The target is the S4 RNA-binding domain of tyrosine--tRNA ligase from Desulfatibacillum aliphaticivorans.

Target sequence: VPAFELFDEIGLCASRGAARRLLGQGGGYVNNERIDSFDYKISLVDMKDNEIILRAGKKNYHRLVL

Starting nanobody, numbered sequentially along the chain: QLQLVESGGGLVQAGGSMRLSCAASGTVLILSSGWHRQAPGKQRELVAKIGYRGALYDDSVKGRFTISRDNTKNTVYLQMNSLKVEDTAVYYCAAIGLEDLSPLYWGQGTQVTVSS

Backbone model:
């Protein structure tokens, strides 16, 4: 799933457009590693300890869990 | 590997209430779950969806239906109140996984019949 679509779907961003802008500016993270494109594919390969930690900016975290 | 099993359907009089359950099993990360329905001769339509953003409802059921999720049981519920004959349909549970934001997983459906 493209990162900007996921960030919108789970509510880390208010819209697909906001997600695309945030991620294009380098403001999005998967497991504390910065995403370098707005359409980076997030998948189950990103799973660590049964979770994926997504972050928008410095303080907005979201945990995806099984 | 994800399986969805609906239960709780049946026959009910108009004005009555019914609760549908959708139990999920498997190892797929679920982003959101929902209920769709298909009346005879009509296309399947979204009734309610619940995910990390909260709940969304079709306008025809807003205020009468409540979707909820019990993460400890991996189960999604649809509480249907003030039922109308127009609510008669096969109700399907659906889930969106991390692989695609379109529903990838469907249950077998449960019949809800509302009599006048």

All structures and outcomes here are computed predictions rather than measurements.

## Design 1: p.Leu29Trp

Binder Leu29, in CDR1, rests against target Leu44, Leu64 and Val65. Once p.Leu29Trp is made, the predicted interaction is weaker, and the starting design remains the current lead. The variant cannot be placed reliably; an indole may be too bulky for this hydrophobic patch.

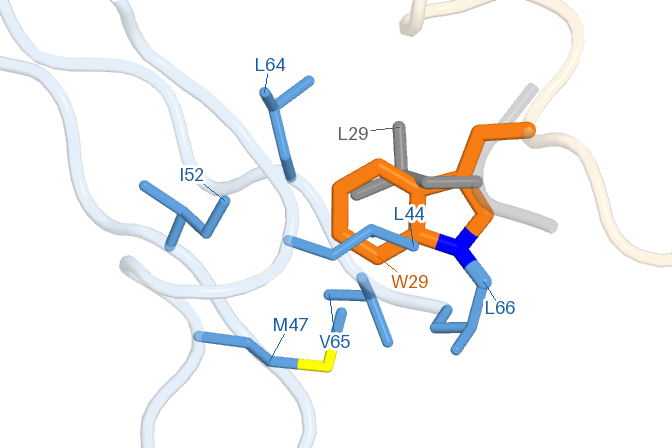
The p.Leu29Trp site, old side chain gray and new orange, with target residues including Leu44, Leu64 and Val65 in blue. Only one of the repeated predictions is pictured each time, with dashes for its possible hydrogen bonds; the description keeps to bonds found in a majority of the models.

## Design 2: p.Tyr52Thr

In CDR2, binder Tyr52 lies across target Ile10, His62 and Leu64. The computed verdict on p.Tyr52Thr is that it destabilizes binding. No dependable pose emerges, but threonine probably cannot cover the surface the ring does.

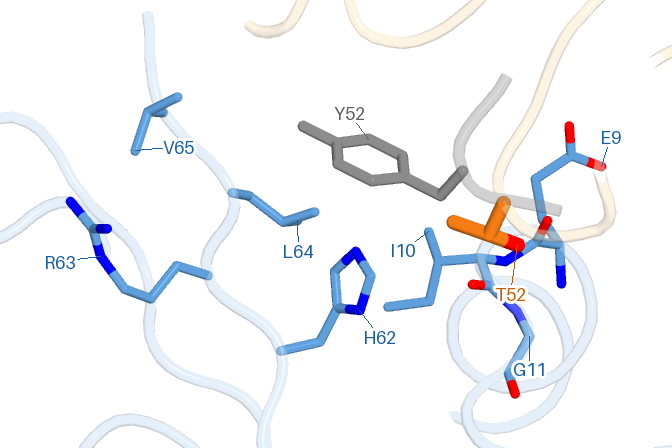
The p.Tyr52Thr variant overlaid on the earlier pose, near target Ile10, His62 and Leu64.

## Design 3: p.Ile96Arg

Binder Ile96, in CDR3, has no lasting contact with the target. Predicted affinity with p.Ile96Arg is greatly improved, and this becomes the current lead.

Arg96 lies against target Glu9 and forms a salt bridge with it, while binder Lys49 loses its own bridge to that residue. Binder Leu29 also picks up target Leu66. Arginine here is probably better placed than Lys49 to pair with the acidic helix.

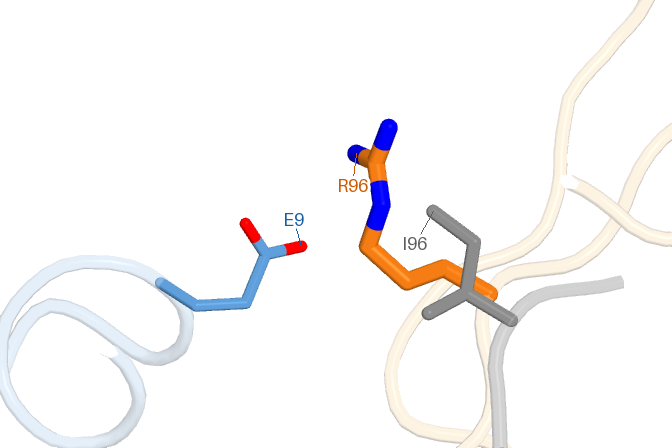
The p.Ile96Arg site with target Glu9.

## Design 4: p.Leu98Gly

Binder Leu98, also in CDR3, contacts target Leu6, Ser43 and Leu44. Following p.Leu98Gly, the modelled complex is far less stable than the current lead.

Gly98 only grazes Leu44. Binder Glu99 and Asp100 gain backbone hydrogen bonds to target Leu44 and Val1, respectively, but binder Leu29 and Arg96 lose packing. The new bonds apparently cannot make up for the missing hydrophobic side chain.

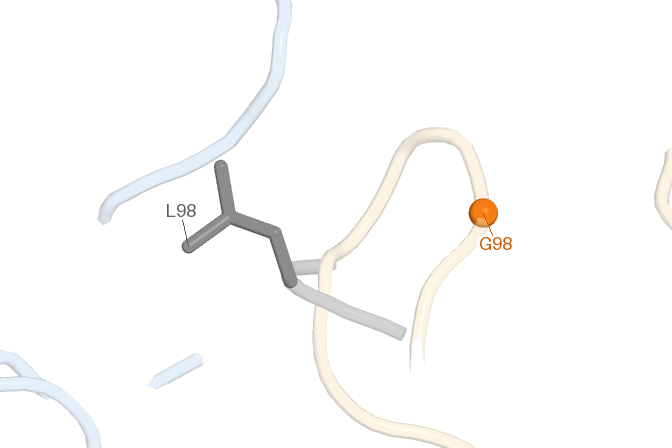
The p.Leu98Gly site, with the old binder overlaid on the new pose and no target residue close enough to draw.

## Design 5: p.Leu31Gln

Binder Leu31, in CDR1, meets target Leu6 and Leu64. The call for p.Leu31Gln is that predicted binding is sharply down. The pose is uncertain, though a polar amide would plausibly sit poorly against two leucines.

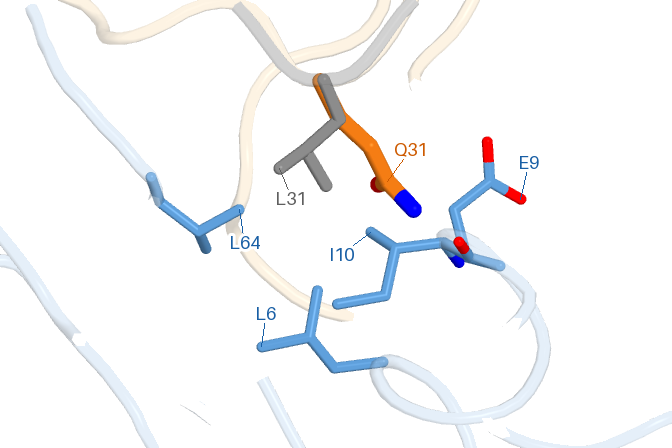
The p.Leu31Gln variant overlaid on the earlier pose, near target Leu6, Glu9, Ile10 and Leu64.

## Design 6: p.Leu101Asn

In CDR3, binder Leu101 leans on target Val1, Glu5 and Glu9. Per the model, p.Leu101Asn probably lowers affinity a great deal. There is no trustworthy pose, but asparagine may be too polar to cover the valine and the glutamates' methylene groups.

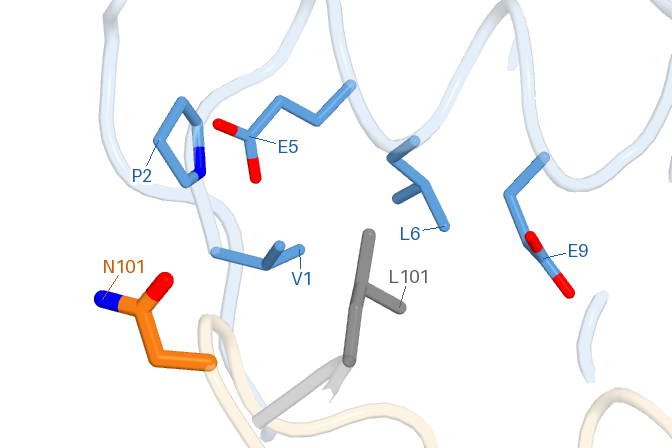
The p.Leu101Asn variant overlaid on the earlier pose, near target Val1, Glu5 and Glu9.

## Design 7: p.Tyr52Arg

The current lead still has Tyr52 against target Ile10, His62 and Leu64. Once p.Tyr52Arg is made, the predicted interaction is severely undermined. The model settles on no clear arrangement; a flexible, charged chain seems a poor substitute for the ring on this largely nonpolar surface.

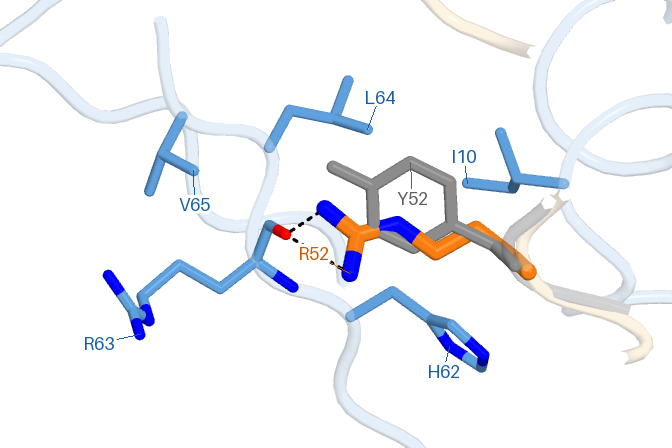
The p.Tyr52Arg site with target Ile10, His62, Arg63 and Leu64.

## Design 8: p.Leu101Gln

This replacement puts glutamine where binder Leu101 touches target Val1, Glu5 and Glu9. The computed verdict is strongly destabilizing for binding, and the pose is unresolved. Since the longer amide also does badly, polarity looks a likelier problem than reach.

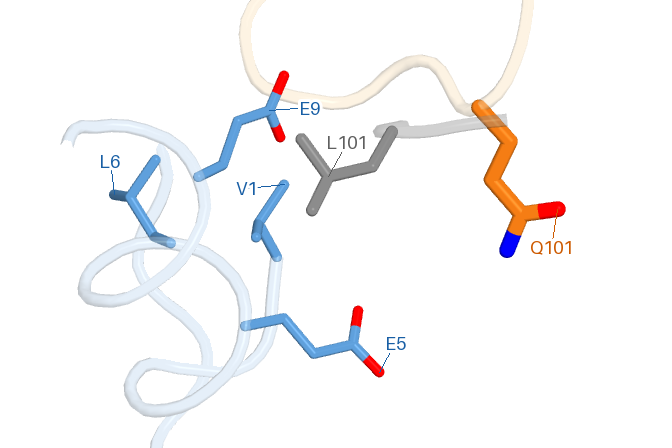
The p.Leu101Gln site with target Val1, Glu5, Leu6 and Glu9.

## Design 9: p.Gly97Ile

Binder Gly97 sits between Arg96 and Leu98 in CDR3, without a persistent target contact. Predicted affinity with p.Gly97Ile is improved, so it joins Arg96 in the current lead.

Ile97 does not engage the target either, and binder Leu31 loses target Leu64, so the contacts do not explain the gain. A β-branched residue may stiffen the loop between two interface side chains.

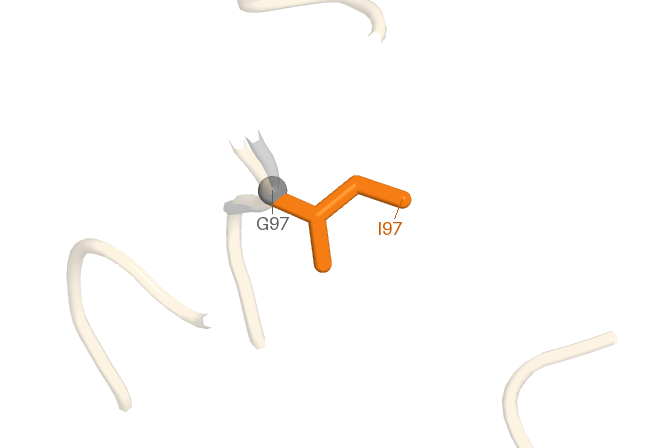
The p.Gly97Ile site, with no target residue near enough to show.

## Design 10: p.Leu56Glu

Binder Leu56, in CDR2, makes no consistent contact with the target. Following p.Leu56Glu, the modelled complex is about as stable as the current lead, which stays unchanged. Glutamate finds no partner either, presumably why its charge is tolerated.

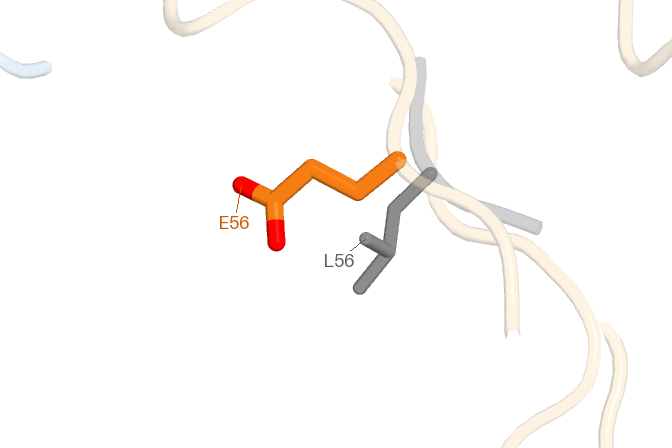
The p.Leu56Glu site, with no target residue in drawing range.

## Design 11: p.Ala55Thr

Neighbouring binder Ala55 also lacks a regular target contact. For p.Ala55Thr, predicted binding is essentially flat, and alanine is kept. Threonine adds no contact, suggesting that this position contributes little to the interface.

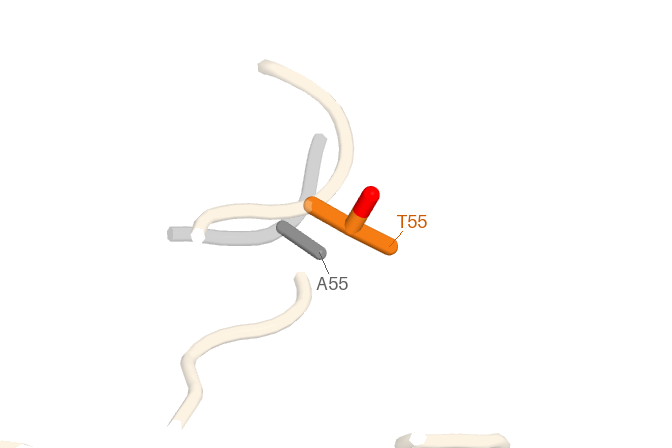
The p.Ala55Thr site, with no target residue close enough to appear.

## Design 12: p.Pro103Lys

Binder Pro103, late in CDR3, has no sustained contact with the target. Per the model, p.Pro103Lys probably boosts affinity, and the current lead now carries Arg96, Ile97 and Lys103.

Lysine gains no stable partner and binder Leu98 loses target Leu44, so contacts leave this result unexplained. A freer backbone, or positive charge attracting the target's acidic helix, might contribute.

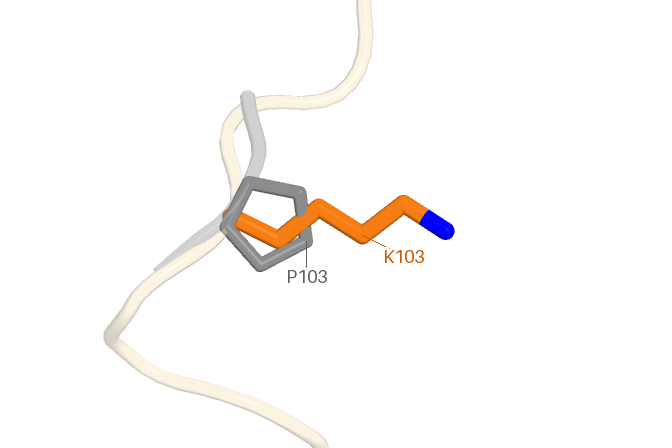
The p.Pro103Lys site, with no target residue near enough to draw.

## Design 13: p.Ser32Arg

Binder Ser32, in CDR1, just brushes target Glu9. Once p.Ser32Arg is made, the predicted interaction is much weaker than in the current lead.

Yet Arg32 forms a salt bridge with Glu9, and binder Leu31 regains target Leu64. These contacts do not account for the loss; perhaps a second arginine crowds a carboxylate already paired with binder Arg96.

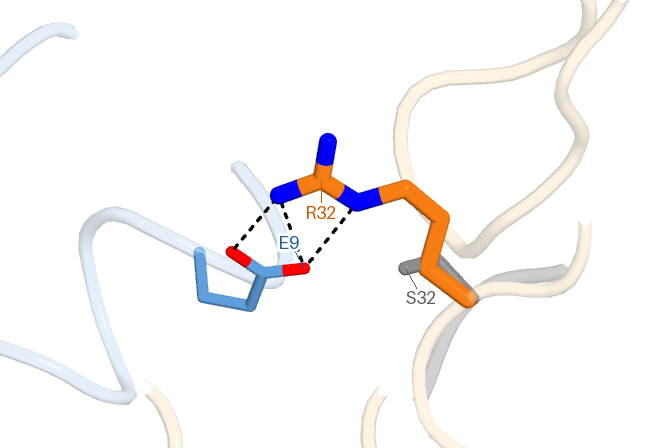
The p.Ser32Arg site with target Glu9.

## Design 14: p.Leu101Trp

Here tryptophan replaces binder Leu101 against target Val1, Glu5 and Glu9. The computed verdict is a large destabilization of binding.

Trp101 keeps those partners and hydrogen-bonds to Glu5, while binder Glu99 reaches target Leu44. However, binder Arg96 loses its bridge to Glu9, suggesting that the bulky ring disturbs a more valuable interaction.

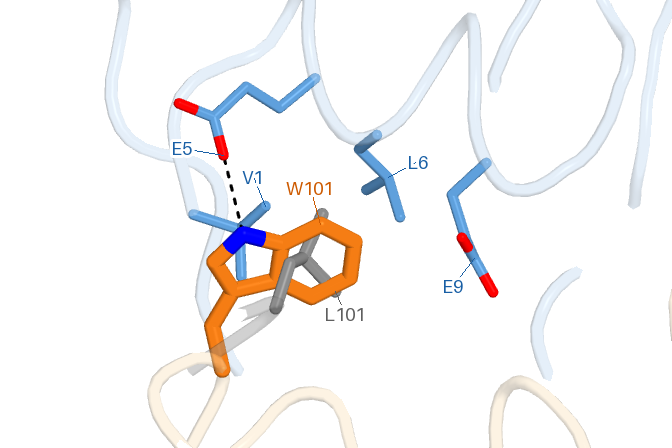
The p.Leu101Trp site with target Val1, Glu5, Leu6 and Glu9.

## Design 15: p.Val28Leu

Binder Val28, in CDR1, makes glancing contact with target Leu66. Predicted affinity with p.Val28Leu is compromised. Leucine still only skims Leu66, and binder Leu98 recovers target Leu44, so the contacts offer no clear cause. Valine's branching may suit the loop better.

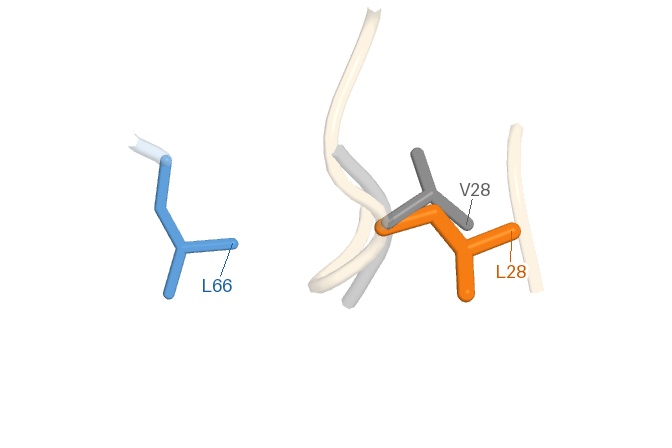
The p.Val28Leu site with target Leu66.

## Design 16: p.Arg96Ser

In the current lead, Arg96 forms the salt bridge to target Glu9. Following p.Arg96Ser, the modelled complex is less stable, so arginine stays.

Serine hardly reaches Glu9, although binder Leu31 regains target Leu64. Together with the original isoleucine, this suggests that position 96 benefits from length and positive charge.

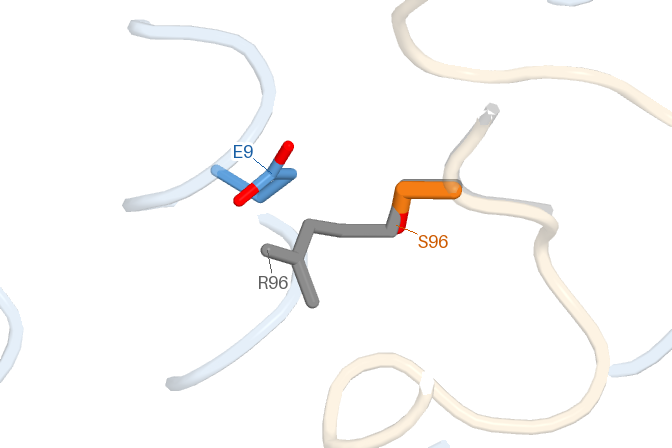
The p.Arg96Ser site with target Glu9.

## Design 17: p.Tyr52Glu

This replacement puts an acid where binder Tyr52 covers target Ile10, His62 and Leu64. The call is that predicted binding is steeply down.

Glu52 retains those neighbours and hydrogen-bonds to His62, and binder Arg53 gains a hydrogen bond to the backbone of target Glu9. But binder Leu29 loses target Val65, and binder Arg96 its salt bridge. Partly burying a carboxylate probably costs more than the new bonds repay.

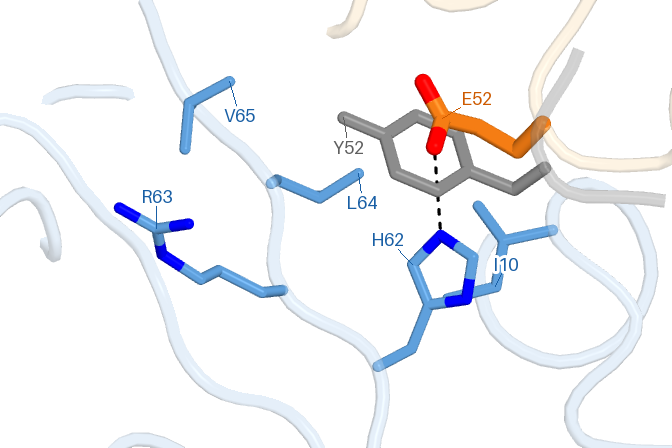
The p.Tyr52Glu site with target Ile10, His62 and Leu64.

## Design 18: p.Tyr52Asp

Aspartate now replaces binder Tyr52 at target Ile10, His62 and Leu64. Per the model, p.Tyr52Asp probably lowers affinity greatly.

Asp52 touches Ile10 and hydrogen-bonds to His62 but no longer reaches Leu64. Again binder Leu29 loses target Val65, and binder Arg96 its bridge. Small polar, basic and acidic replacements all fall short here, which points to the aromatic ring.

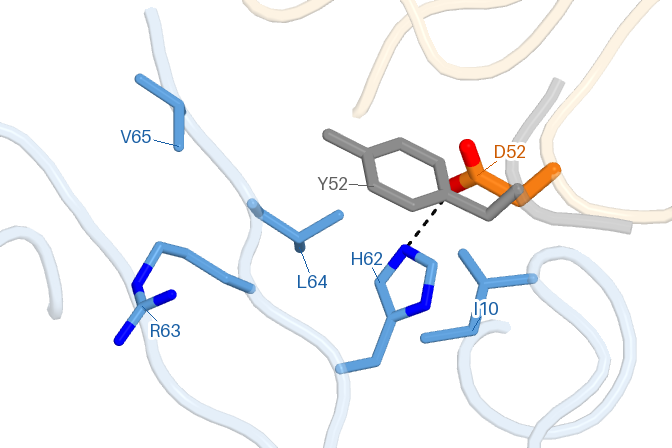
The p.Tyr52Asp site with target Ile10, His62 and Leu64.

## What the predictions favor

The best design combines p.Ile96Arg, p.Gly97Ile and p.Pro103Lys. Its interface is modelled confidently, and it is predicted to bind far better than the start.

Final sequence: QLQLVESGGGLVQAGGSMRLSCAASGTVLILSSGWHRQAPGKQRELVAKIGYRGALYDDSVKGRFTISRDNTKNTVYLQMNSLKVEDTAVYYCAARILEDLSKLYWGQGTQVTVSS

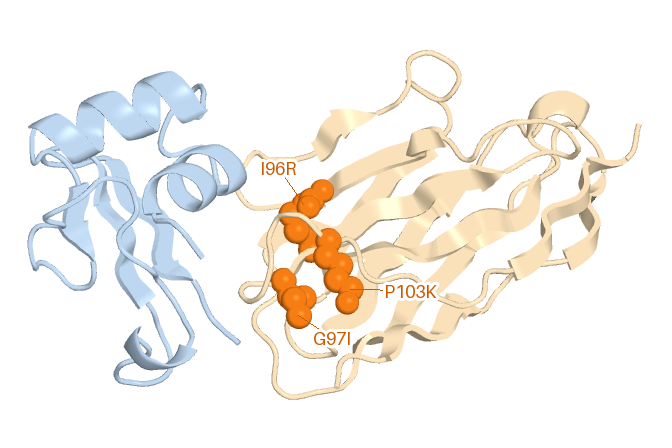
The whole final complex, target pale blue and binder pale orange, with side chains that differ from the start as orange spheres.

The predictions favor a hydrophobic surface of moderately sized side chains. Binder Leu29 covers target Leu44, Leu64 and Val65; binder Leu31 meets target Leu6 and Glu9; binder Leu98 meets target Val1, Leu6 and Ser43; and binder Leu101 covers target Val1, Glu5 and Glu9. Tyrosine is preferred at binder position 52, over target Ile10, His62 and Leu64.

They also favor well-placed positive charge facing the acidic helix. Binder Arg96 pairs with target Glu9, and binder Arg53, never varied here, pairs with target Asp8. Binder Ile97 and Lys103 help without steady contact, possibly by shaping CDR3, while positions 55 and 56 tolerate the replacements tried.

On the binder, the predictions argue against amides at 31 or 101, glycine at 98, tryptophan at 29 or 101, leucine at 28, arginine at 32, and losing the ring at 52. An added hydrogen bond or salt bridge is not enough in itself, especially when existing packing or the Arg96 bridge is lost.